Designing a minibinder for Thoeris protein ThsB

The starting design is a helical minibinder of 63 residues, modelled against the TIR-like domain-containing protein ThsB. All structures and effects on binding here are computed, not measured.

Target sequence: MAKKCFLSFHYKDDNWRVSQVRQIGAIEKQPLLDSNKWEEIKKKGDKAIEDWIADNMKGKECLVVLVGEKTASRRWVKHEIKKAWADGLAVLAIHIHNLKDSDGNQSTKGANPFTGLVVDGKAVSGKVYDPPFSTSTYVYDHIKQNIESWVTDAVKAR

Starting binder: ESEYIRMLREMFEGYGFSPEQIAEFERALREAPSENDAYRAAGKIMKKYGYFPDNDLDYLLFN

Structure prediction before any mutation:
């Protein structure tokens, strides 16, 4: 049965890399979000964005951070991590910088997204996986082969 | 067939495109002269159908 995950990532740089992971069958598939609807939510301000995130975390068991070069610095990625942690979701991260984007380009390894995050006086921590390959399809296959067990382990470790 | 073609096809099939759209993707992938050209061709077609707009978003656009 597919794992119910909330995927957290840097859209601008990494949406194509993320789209490769999102379709892996071990993760519950969902339709692509209409970008016009997202722009409408964004125009309503931060509270509306926070409410959308909270609503979309309902029923999820794990937050998976898909880490590209700038992911750890992104404001809404930090918010999503803290929200998931506070709500008791499992958290884990996967480095995806070696997946190719839509131009065929790889990126550079980003920072650990959990570093420096604190909720209720306690540091956020989770496992960070870095597929040990420079070839994009090997990284993809490694994630495909392992993501179910990584999520299972994170849920078990909560 | 090559590993990148397999991966790109799996991705398209996961997004629920019509059979005609999948045929368009597969033709573009087969005609691409290199791996990077295949990624670029796939990206152009997905943008053609309204996915992954080029904008400066700092957060999630999906579930």
């Amino acid at each position: 049965m597919a794992k119910k995950c909330f995927l957290s990532f840097h859209y601008k740089d990494d949406n194509w890399r993320v789209s490769q992971v999102r379709q892996i069958g071990a993760i519950e598939k969902q339709p692509l979000l209409d970008s016009n609807k997202w722009e409408e939510i964004k125009k309503k301000g931060d509270k509306a964005i926070e409410d959308w995130i909270a609503d979309n975390m309902k029923g999820k068991e794990c937050l998976v951070v898909l880490v590209g070069e700038k992911t750890a610095s992104r404001r809404w990625v930090k918010h999503e991590i803290k929200k998931a942690w506070a709500d008791g979701l499992a958290v884990l991260a996967i480095h995806i910088h070696n997946l190719k984007d839509s131009d065929g380009n790889q990126s550079t390894k980003g920072a650990n997204p959990f570093t420096g995050l604190v909720v209720d006086g306690k540091a956020v921590s989770g496992k960070v996986y870095d597929p040990p390959f420079s070839t994009s399809t090997y990284v993809y296959d490694h994630i495909k082969q392992n993501i179910e067990s990584w999520v299972t382990d994170a849920v078990k470790a909560r | 067939e090559s590993e990148y073609i397999r991966m790109l096809r799996e991705m398209f099939e996961g997004y629920g495109f019509s059979p005609e759209q999948i045929a368009e993707f597969e033709r573009a992938l087969r005609e691409a002269p290199s791996e990077n050209d295949a990624y670029r061709a796939a990206g152009k077609i997905m943008k053609k159908y309204g996915y992954f707009p080029d904008n400066d978003l700092d957060y999630l656009l999906f579930n």

The binder's Met11, Ala42, Met46 and Phe52 gather around target Trp16. Its first helix also reaches target Tyr140, Asp141 and Lys144, its third lies along the target loop from Lys100 to Gly104, and its fourth touches target Trp38. Each variant is made from, and compared with, the best design so far, called the template.

1. Do glutamine in place of Glu10 and glycine in place of Phe62 do anything to predicted binding? Yes, they weaken it greatly, leaving no reliable pose. Glu10 has a hydrogen bond to target Tyr140 and a salt bridge to target Lys144, while Phe62 has no steady contact. Losing the charge could matter, as could putting flexible glycine in a helix.

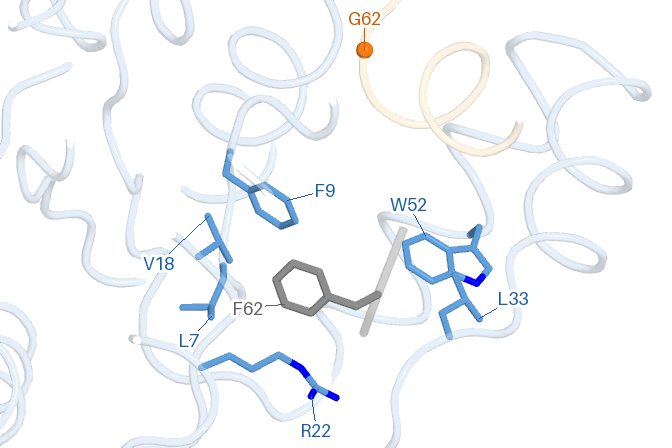
Glycine in place of Phe62, overlaid on the template's pose near target Leu33 and Trp52, with the old side chain gray, the new residue orange and target residues blue. Dashes in these pictures mark polar contacts in a single prediction; the description keeps to bonds found in a majority of the models.

2. Should we expect phenylalanine in place of Tyr15, lysine in place of Asp56, glutamate in place of Tyr59 and valine in place of Leu60 to leave binding intact, or change it? Leave it intact, by prediction, though the pose shifts. The hydrogen bond from position 15 to target Ser19 goes, as does the salt bridge from 56 to target Lys12. New packing by Lys56 and Val60 on target Trp38 may compensate. The template stays.

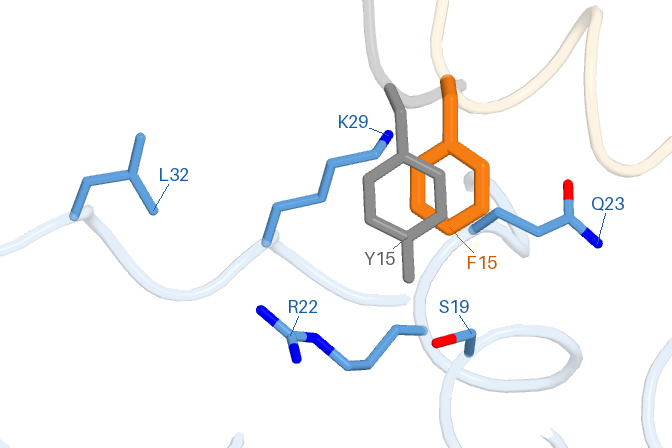
Phenylalanine in place of Tyr15, with target Ser19, Gln23 and Lys29.

3. Is predicted binding impaired by leucine in place of both Arg40 and Asp56, with arginine in place of both Leu60 and Asn63? Yes, severely, and the model cannot place the binder with confidence. In the template, Arg40 lies against target Asp103 and Asp56 pairs with target Lys12. Leucine offers neither a complementary charge, but no single mutation can be blamed.

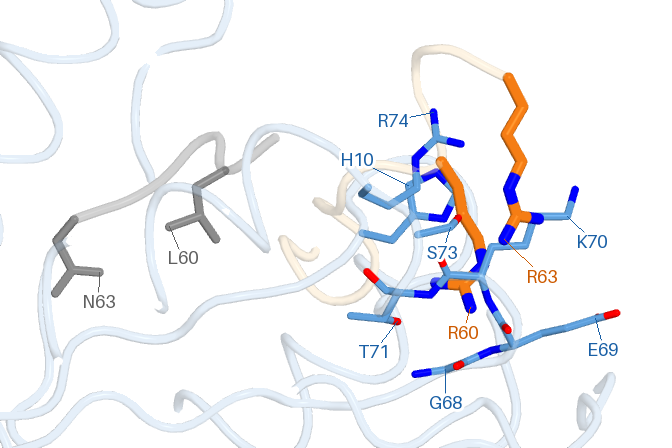
Arginines in place of Leu60 and Asn63, overlaid on the template's pose near target His10, Glu69 and Arg74.

4. True or false: with proline in place of Glu10 and lysine in place of Tyr51, the binder is predicted to bind less well than the template. True, far less well, with no trustworthy pose. Tyr51 has no steady contact to lose. Proline cannot keep Glu10's bonds to target Tyr140 and Lys144 and tends to break helices, making it the likelier cause.

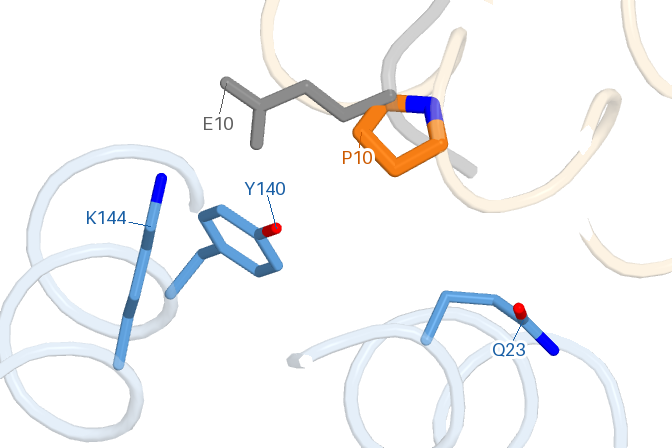
Proline in place of Glu10, with target Gln23, Tyr140 and Lys144.

5. Would a variant with isoleucine in place of Leu57 be predicted to bind less well? No, about as well, so the template stays. Leu57 only grazes target Trp38, Glu39 and Lys42, and isoleucine makes no lasting contact. This position seems to contribute little.

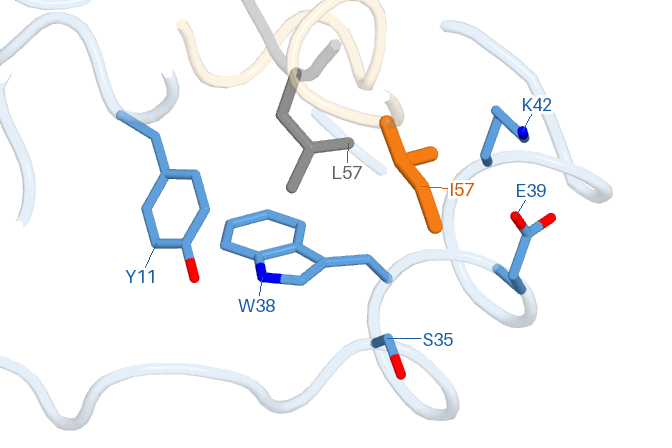
Isoleucine in place of Leu57, with target Trp38, Glu39 and Lys42.

6. Do leucine in place of Glu3, proline in place of Ala42, lysine in place of Asp56 and serine in place of Tyr59 affect predicted binding? Yes, they weaken it sharply, and the pose becomes uncertain. The original residues touch target Thr137, Trp16, Lys12 and Trp38, respectively. Lys56 was tolerated in variant 2, so a helix-disrupting proline beside target Trp16 is a stronger suspect, though unproven.

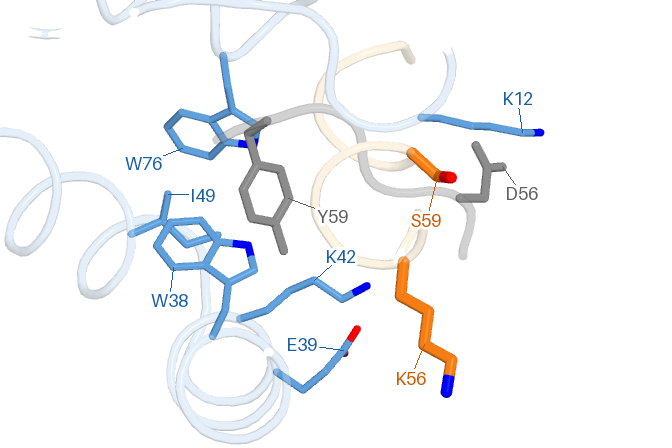
Lysine in place of Asp56 and serine in place of Tyr59, overlaid on the template's pose near target Lys12 and Trp38.

7. Should we expect threonine in place of Ala42, leucine in place of Gly43, aspartate in place of Leu61 and tryptophan in place of Phe62 to change binding? Yes, for the worse, the model predicts. Yet Trp62 gains a hydrophobic patch including target Trp38, Ile49 and Trp76, and Asp61 pairs with target Lys42. Thr42 and Leu43 both touch target Trp16, and their bulk may unsettle the third helix, where Glu35 loses its salt bridge to target Lys100.

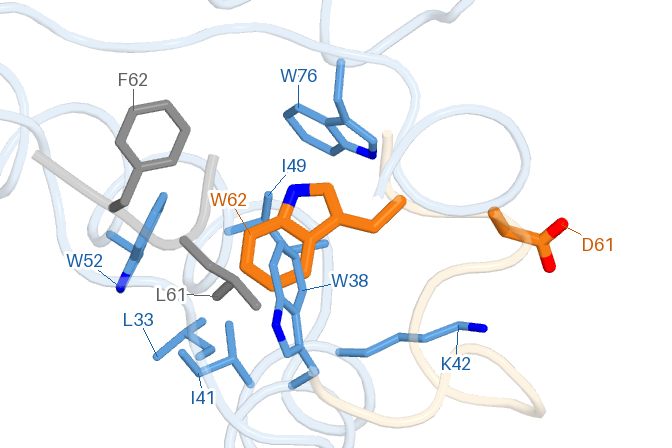
Tryptophan in place of Phe62 and aspartate in place of Leu61 near target Trp38, Lys42 and Trp76, with the template overlaid on the new pose.

8. Is predicted binding impaired by valine in place of Glu3? Yes, it is. Valine still touches target Thr137 but cannot keep the hydrogen bond. Farther away, Tyr15 loses its bond to target Ser19, and Asp56 its salt bridge to target Lys12. A branched, nonpolar side chain may suit this end of the helix poorly.

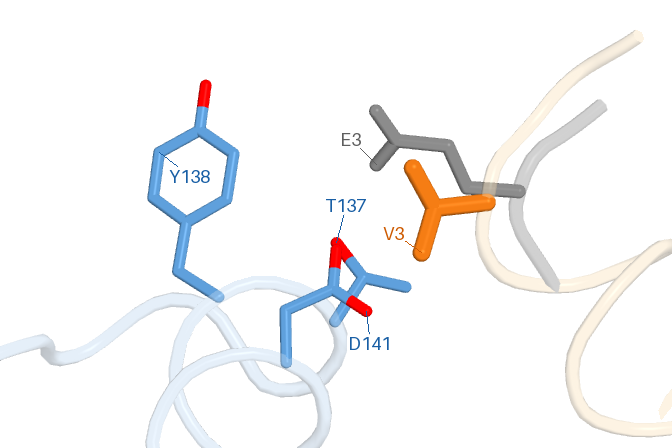
Valine in place of Glu3, with target Thr137, Tyr138 and Asp141.

9. True or false: with arginine in place of Glu3 and phenylalanine in place of Pro53, predicted binding falls below the template's. False; it is about the same, and the template stays. Arg3 trades the hydrogen bond to target Thr137 for a salt bridge to target Asp141. Phe53 keeps the backbone bond to target Tyr11 and adds packing on target Asp34 and Ser35. Position 3 seems to accept long polar residues of either charge.

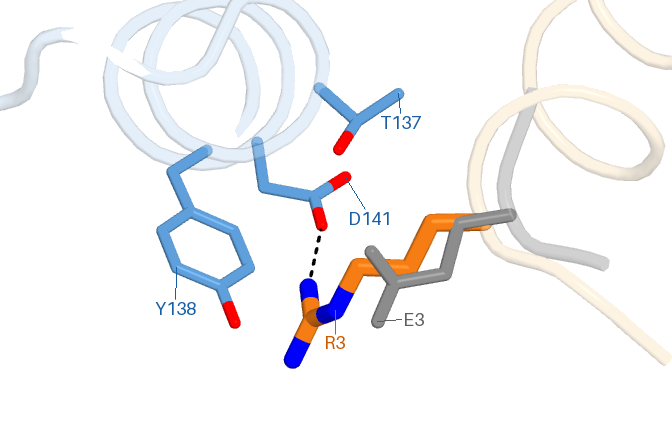
Arginine in place of Glu3, with target Thr137, Tyr138 and Asp141.

10. Would leucine in place of both Asn36 and Tyr59, tryptophan in place of Phe52 and arginine in place of Leu57 lower predicted binding? Yes, they would. Trp52 keeps the same partners and Arg57 stays peripheral, but Leu36 gives up the hydrogen bond to target Lys100 and Leu59 loses touch with target Trp38. Arg40's backbone bond to target Ser102 also goes, suggesting a looser hold on that loop.

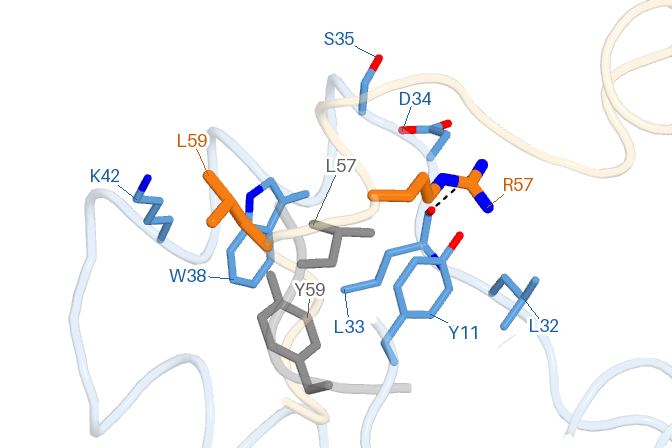
Leucine in place of Tyr59 and arginine in place of Leu57 near target Tyr11, Ser35 and Trp38, with the template overlaid on the new pose.

11. Does glutamine in place of Asn36 do anything to predicted binding? Yes, it strengthens it, and this variant becomes the template. Asparagine bonds to target Lys100, whereas glutamine, one carbon longer, bonds to the backbone of target Asp103, plausibly a steadier anchor. Gly14 gains a backbone bond to target Lys29. Glu3 loses its bond to target Thr137, so that loss alone is unlikely to explain variant 8.

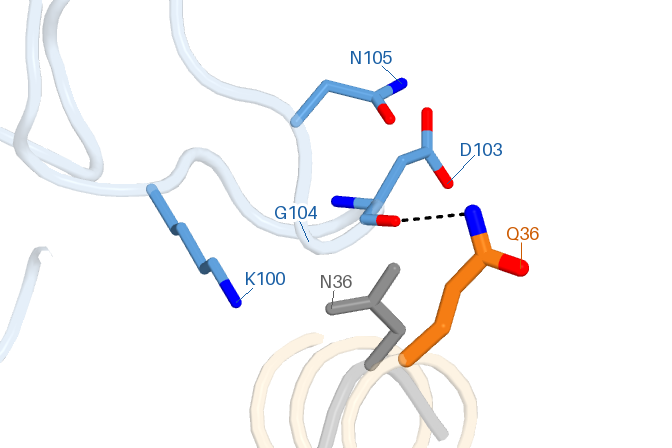
Glutamine in place of Asn36, with target Lys100, Asp103 and Gly104.

12. Should we expect phenylalanine in place of Met7 to leave binding intact, or change it? Change it, much for the worse, by prediction. The ring keeps methionine's contacts with target Gln20 and Tyr140 and adds target Thr137, but Arg6 loses its salt bridge to target Asp141. A rigid ring may fit poorly where methionine can bend.

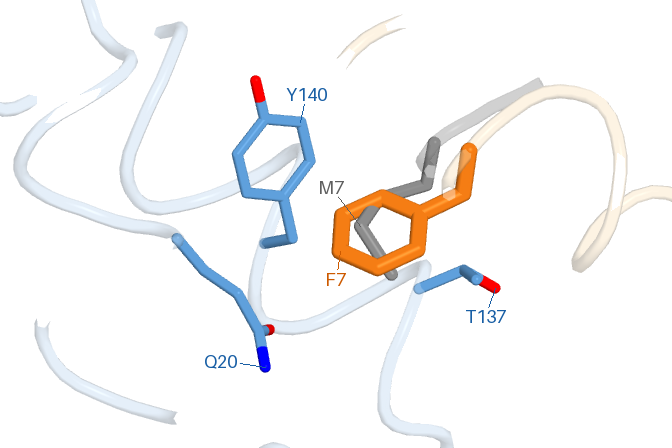
Phenylalanine in place of Met7, with target Gln20, Thr137 and Tyr140.

13. Is predicted binding impaired by aspartate in place of Glu10, alanine in place of Gly43, arginine in place of Lys47 and leucine in place of Phe52? Not at all; it is enhanced, and all four enter the template. Asp10 keeps both polar bonds and now packs against target Tyr140. Ala43 rests on target Trp16 and Ser102, which glycine only brushed. Leu52 keeps target Trp16 but lets go of target Asn15 and Ser19, and Arg47 hardly reaches the target. A snugger fit may explain the shared gain.

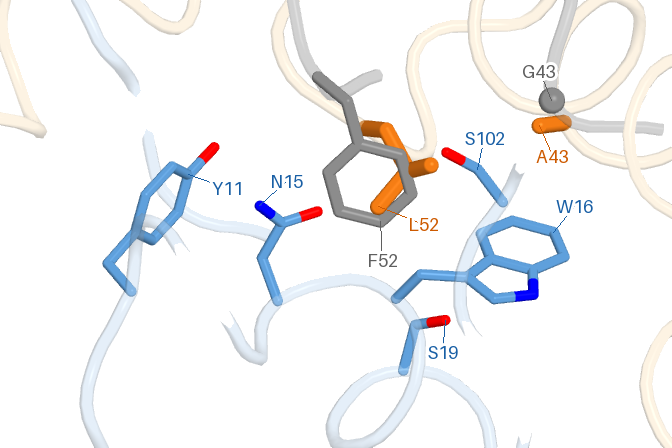
Leucine in place of Phe52 and alanine in place of Gly43, with target Trp16, Ser19 and Ser102.

14. True or false: with phenylalanine in place of Tyr51, the binder is predicted to bind less well. False; it is expected to bind about as well, and the template stays. Removing the hydroxyl ends a contact with target Leu32, which appears dispensable.

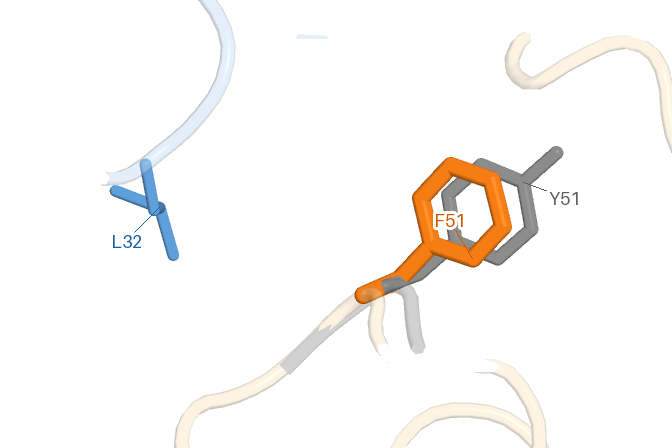
Phenylalanine in place of Tyr51, with target Leu32.

15. Would glutamate in place of both Asp10 and Lys44, asparagine in place of Gln36 and phenylalanine in place of Leu52 lower predicted binding? Yes, they would. Three of these restore starting residues. Glu10 comes near the like charge of target Asp141, Asn36 loses the bond to target Asp103, and Phe52 leaves target Trp16 for target Ser19 and Leu32. Any of these could contribute; position 44 has no steady contact either way.

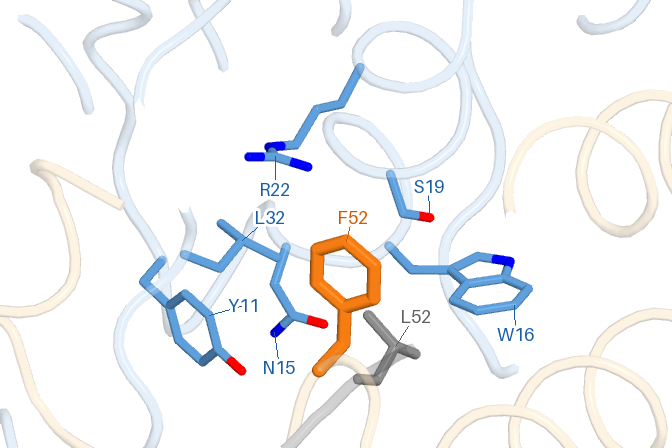
Phenylalanine in place of Leu52, with target Trp16, Ser19 and Leu32.

16. Do proline in place of Gly50 and aspartate in place of Leu60 do anything to predicted binding? Yes, they strengthen it, and both join the template. Where leucine has no stable partner, Asp60 packs on target Tyr11 and hydrogen-bonds to the backbone of target Lys12. Pro50 loses a faint contact with target Leu32 but may stiffen the binder's loop. The credit cannot be divided.

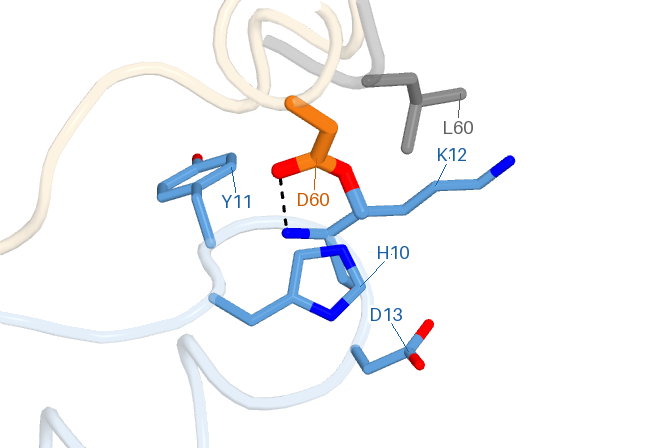
Aspartate in place of Leu60, with target Tyr11 and Lys12.

17. Should we expect serine in place of Gly14 to leave binding intact, or change it? Change it, with a large predicted loss and no dependable pose. Gly14 only skims target Gln23, so its contacts do not explain this. Near the end of the first helix, glycine may permit a backbone turn that serine resists.

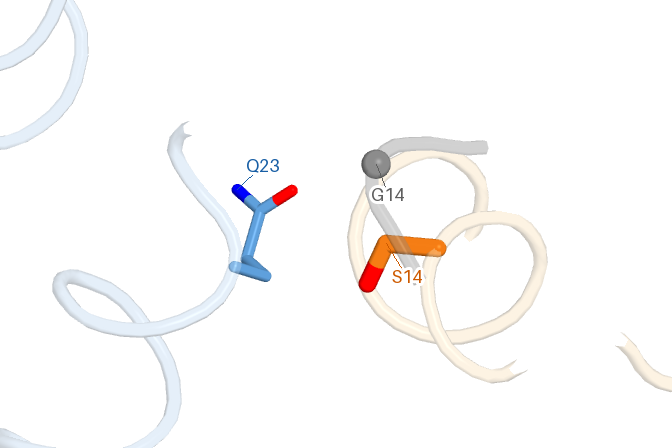
Serine in place of Gly14, with target Gln23.

18. Is predicted binding impaired by glutamine in place of Tyr39? Yes, greatly. Tyrosine lies against target Lys100 and Gly104. Glutamine instead touches target Trp16 and Ser102 and bonds to the backbone of target Asp101, while the pose shifts and Arg40 loses its backbone bond to target Ser102. The broad ring probably keeps this loop seated.

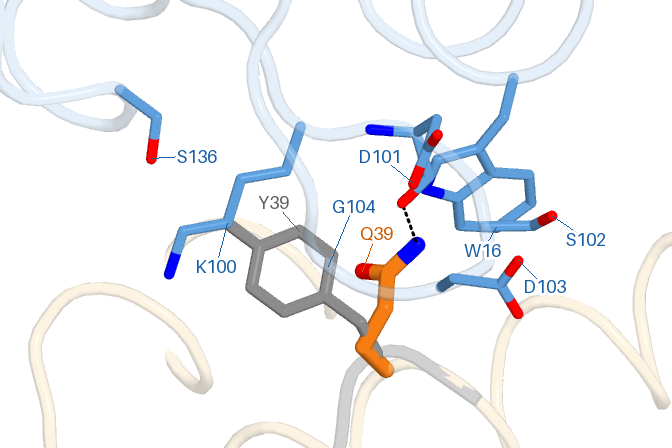
Glutamine in place of Tyr39, with target Trp16, Lys100, Asp101 and Ser102.

Variant 16 is the best overall, with a confidently modelled interface and predicted binding far better than the starting design's. It carries Asp10, Gln36, Ala43, Arg47, Pro50, Leu52 and Asp60.

Final binder: ESEYIRMLRDMFEGYGFSPEQIAEFERALREAPSEQDAYRAAAKIMRKYPYLPDNDLDYDLFN

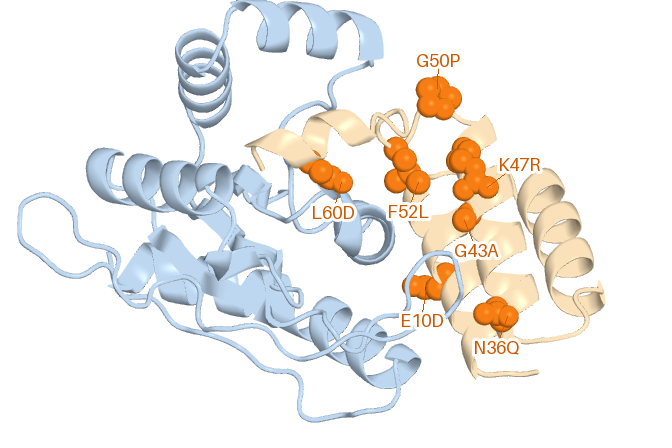
The final complex, with the target pale blue, the binder pale orange and side chains that differ from the start as orange spheres.

The predictions favor a binder that surrounds target Trp16 with modest hydrophobic side chains: Met11, Ala42, Ala43, Met46 and Leu52. Along the target's Lys100 loop, they favor an aromatic ring at 39, glutamine at 36 to reach the backbone, and Arg40, which pairs with target Asp103 in the final model. On the first helix, they favor flexible Met7 and a short acid at 10 against target Tyr140, with Asp10 and Arg6 matching the charges of target Lys144 and Asp141. On the fourth, the best model places Asp60 by the backbone of target Lys12, and Tyr59 and Phe62 on target Trp38.

The predictions argue against phenylalanine at 7, glutamine at 39, valine at 3 and serine at 14. Helix prolines and extra bulk at 42 and 43 also look risky, though they were tried only alongside other mutations. Throughout, added contacts alone are a poor guide to predicted binding.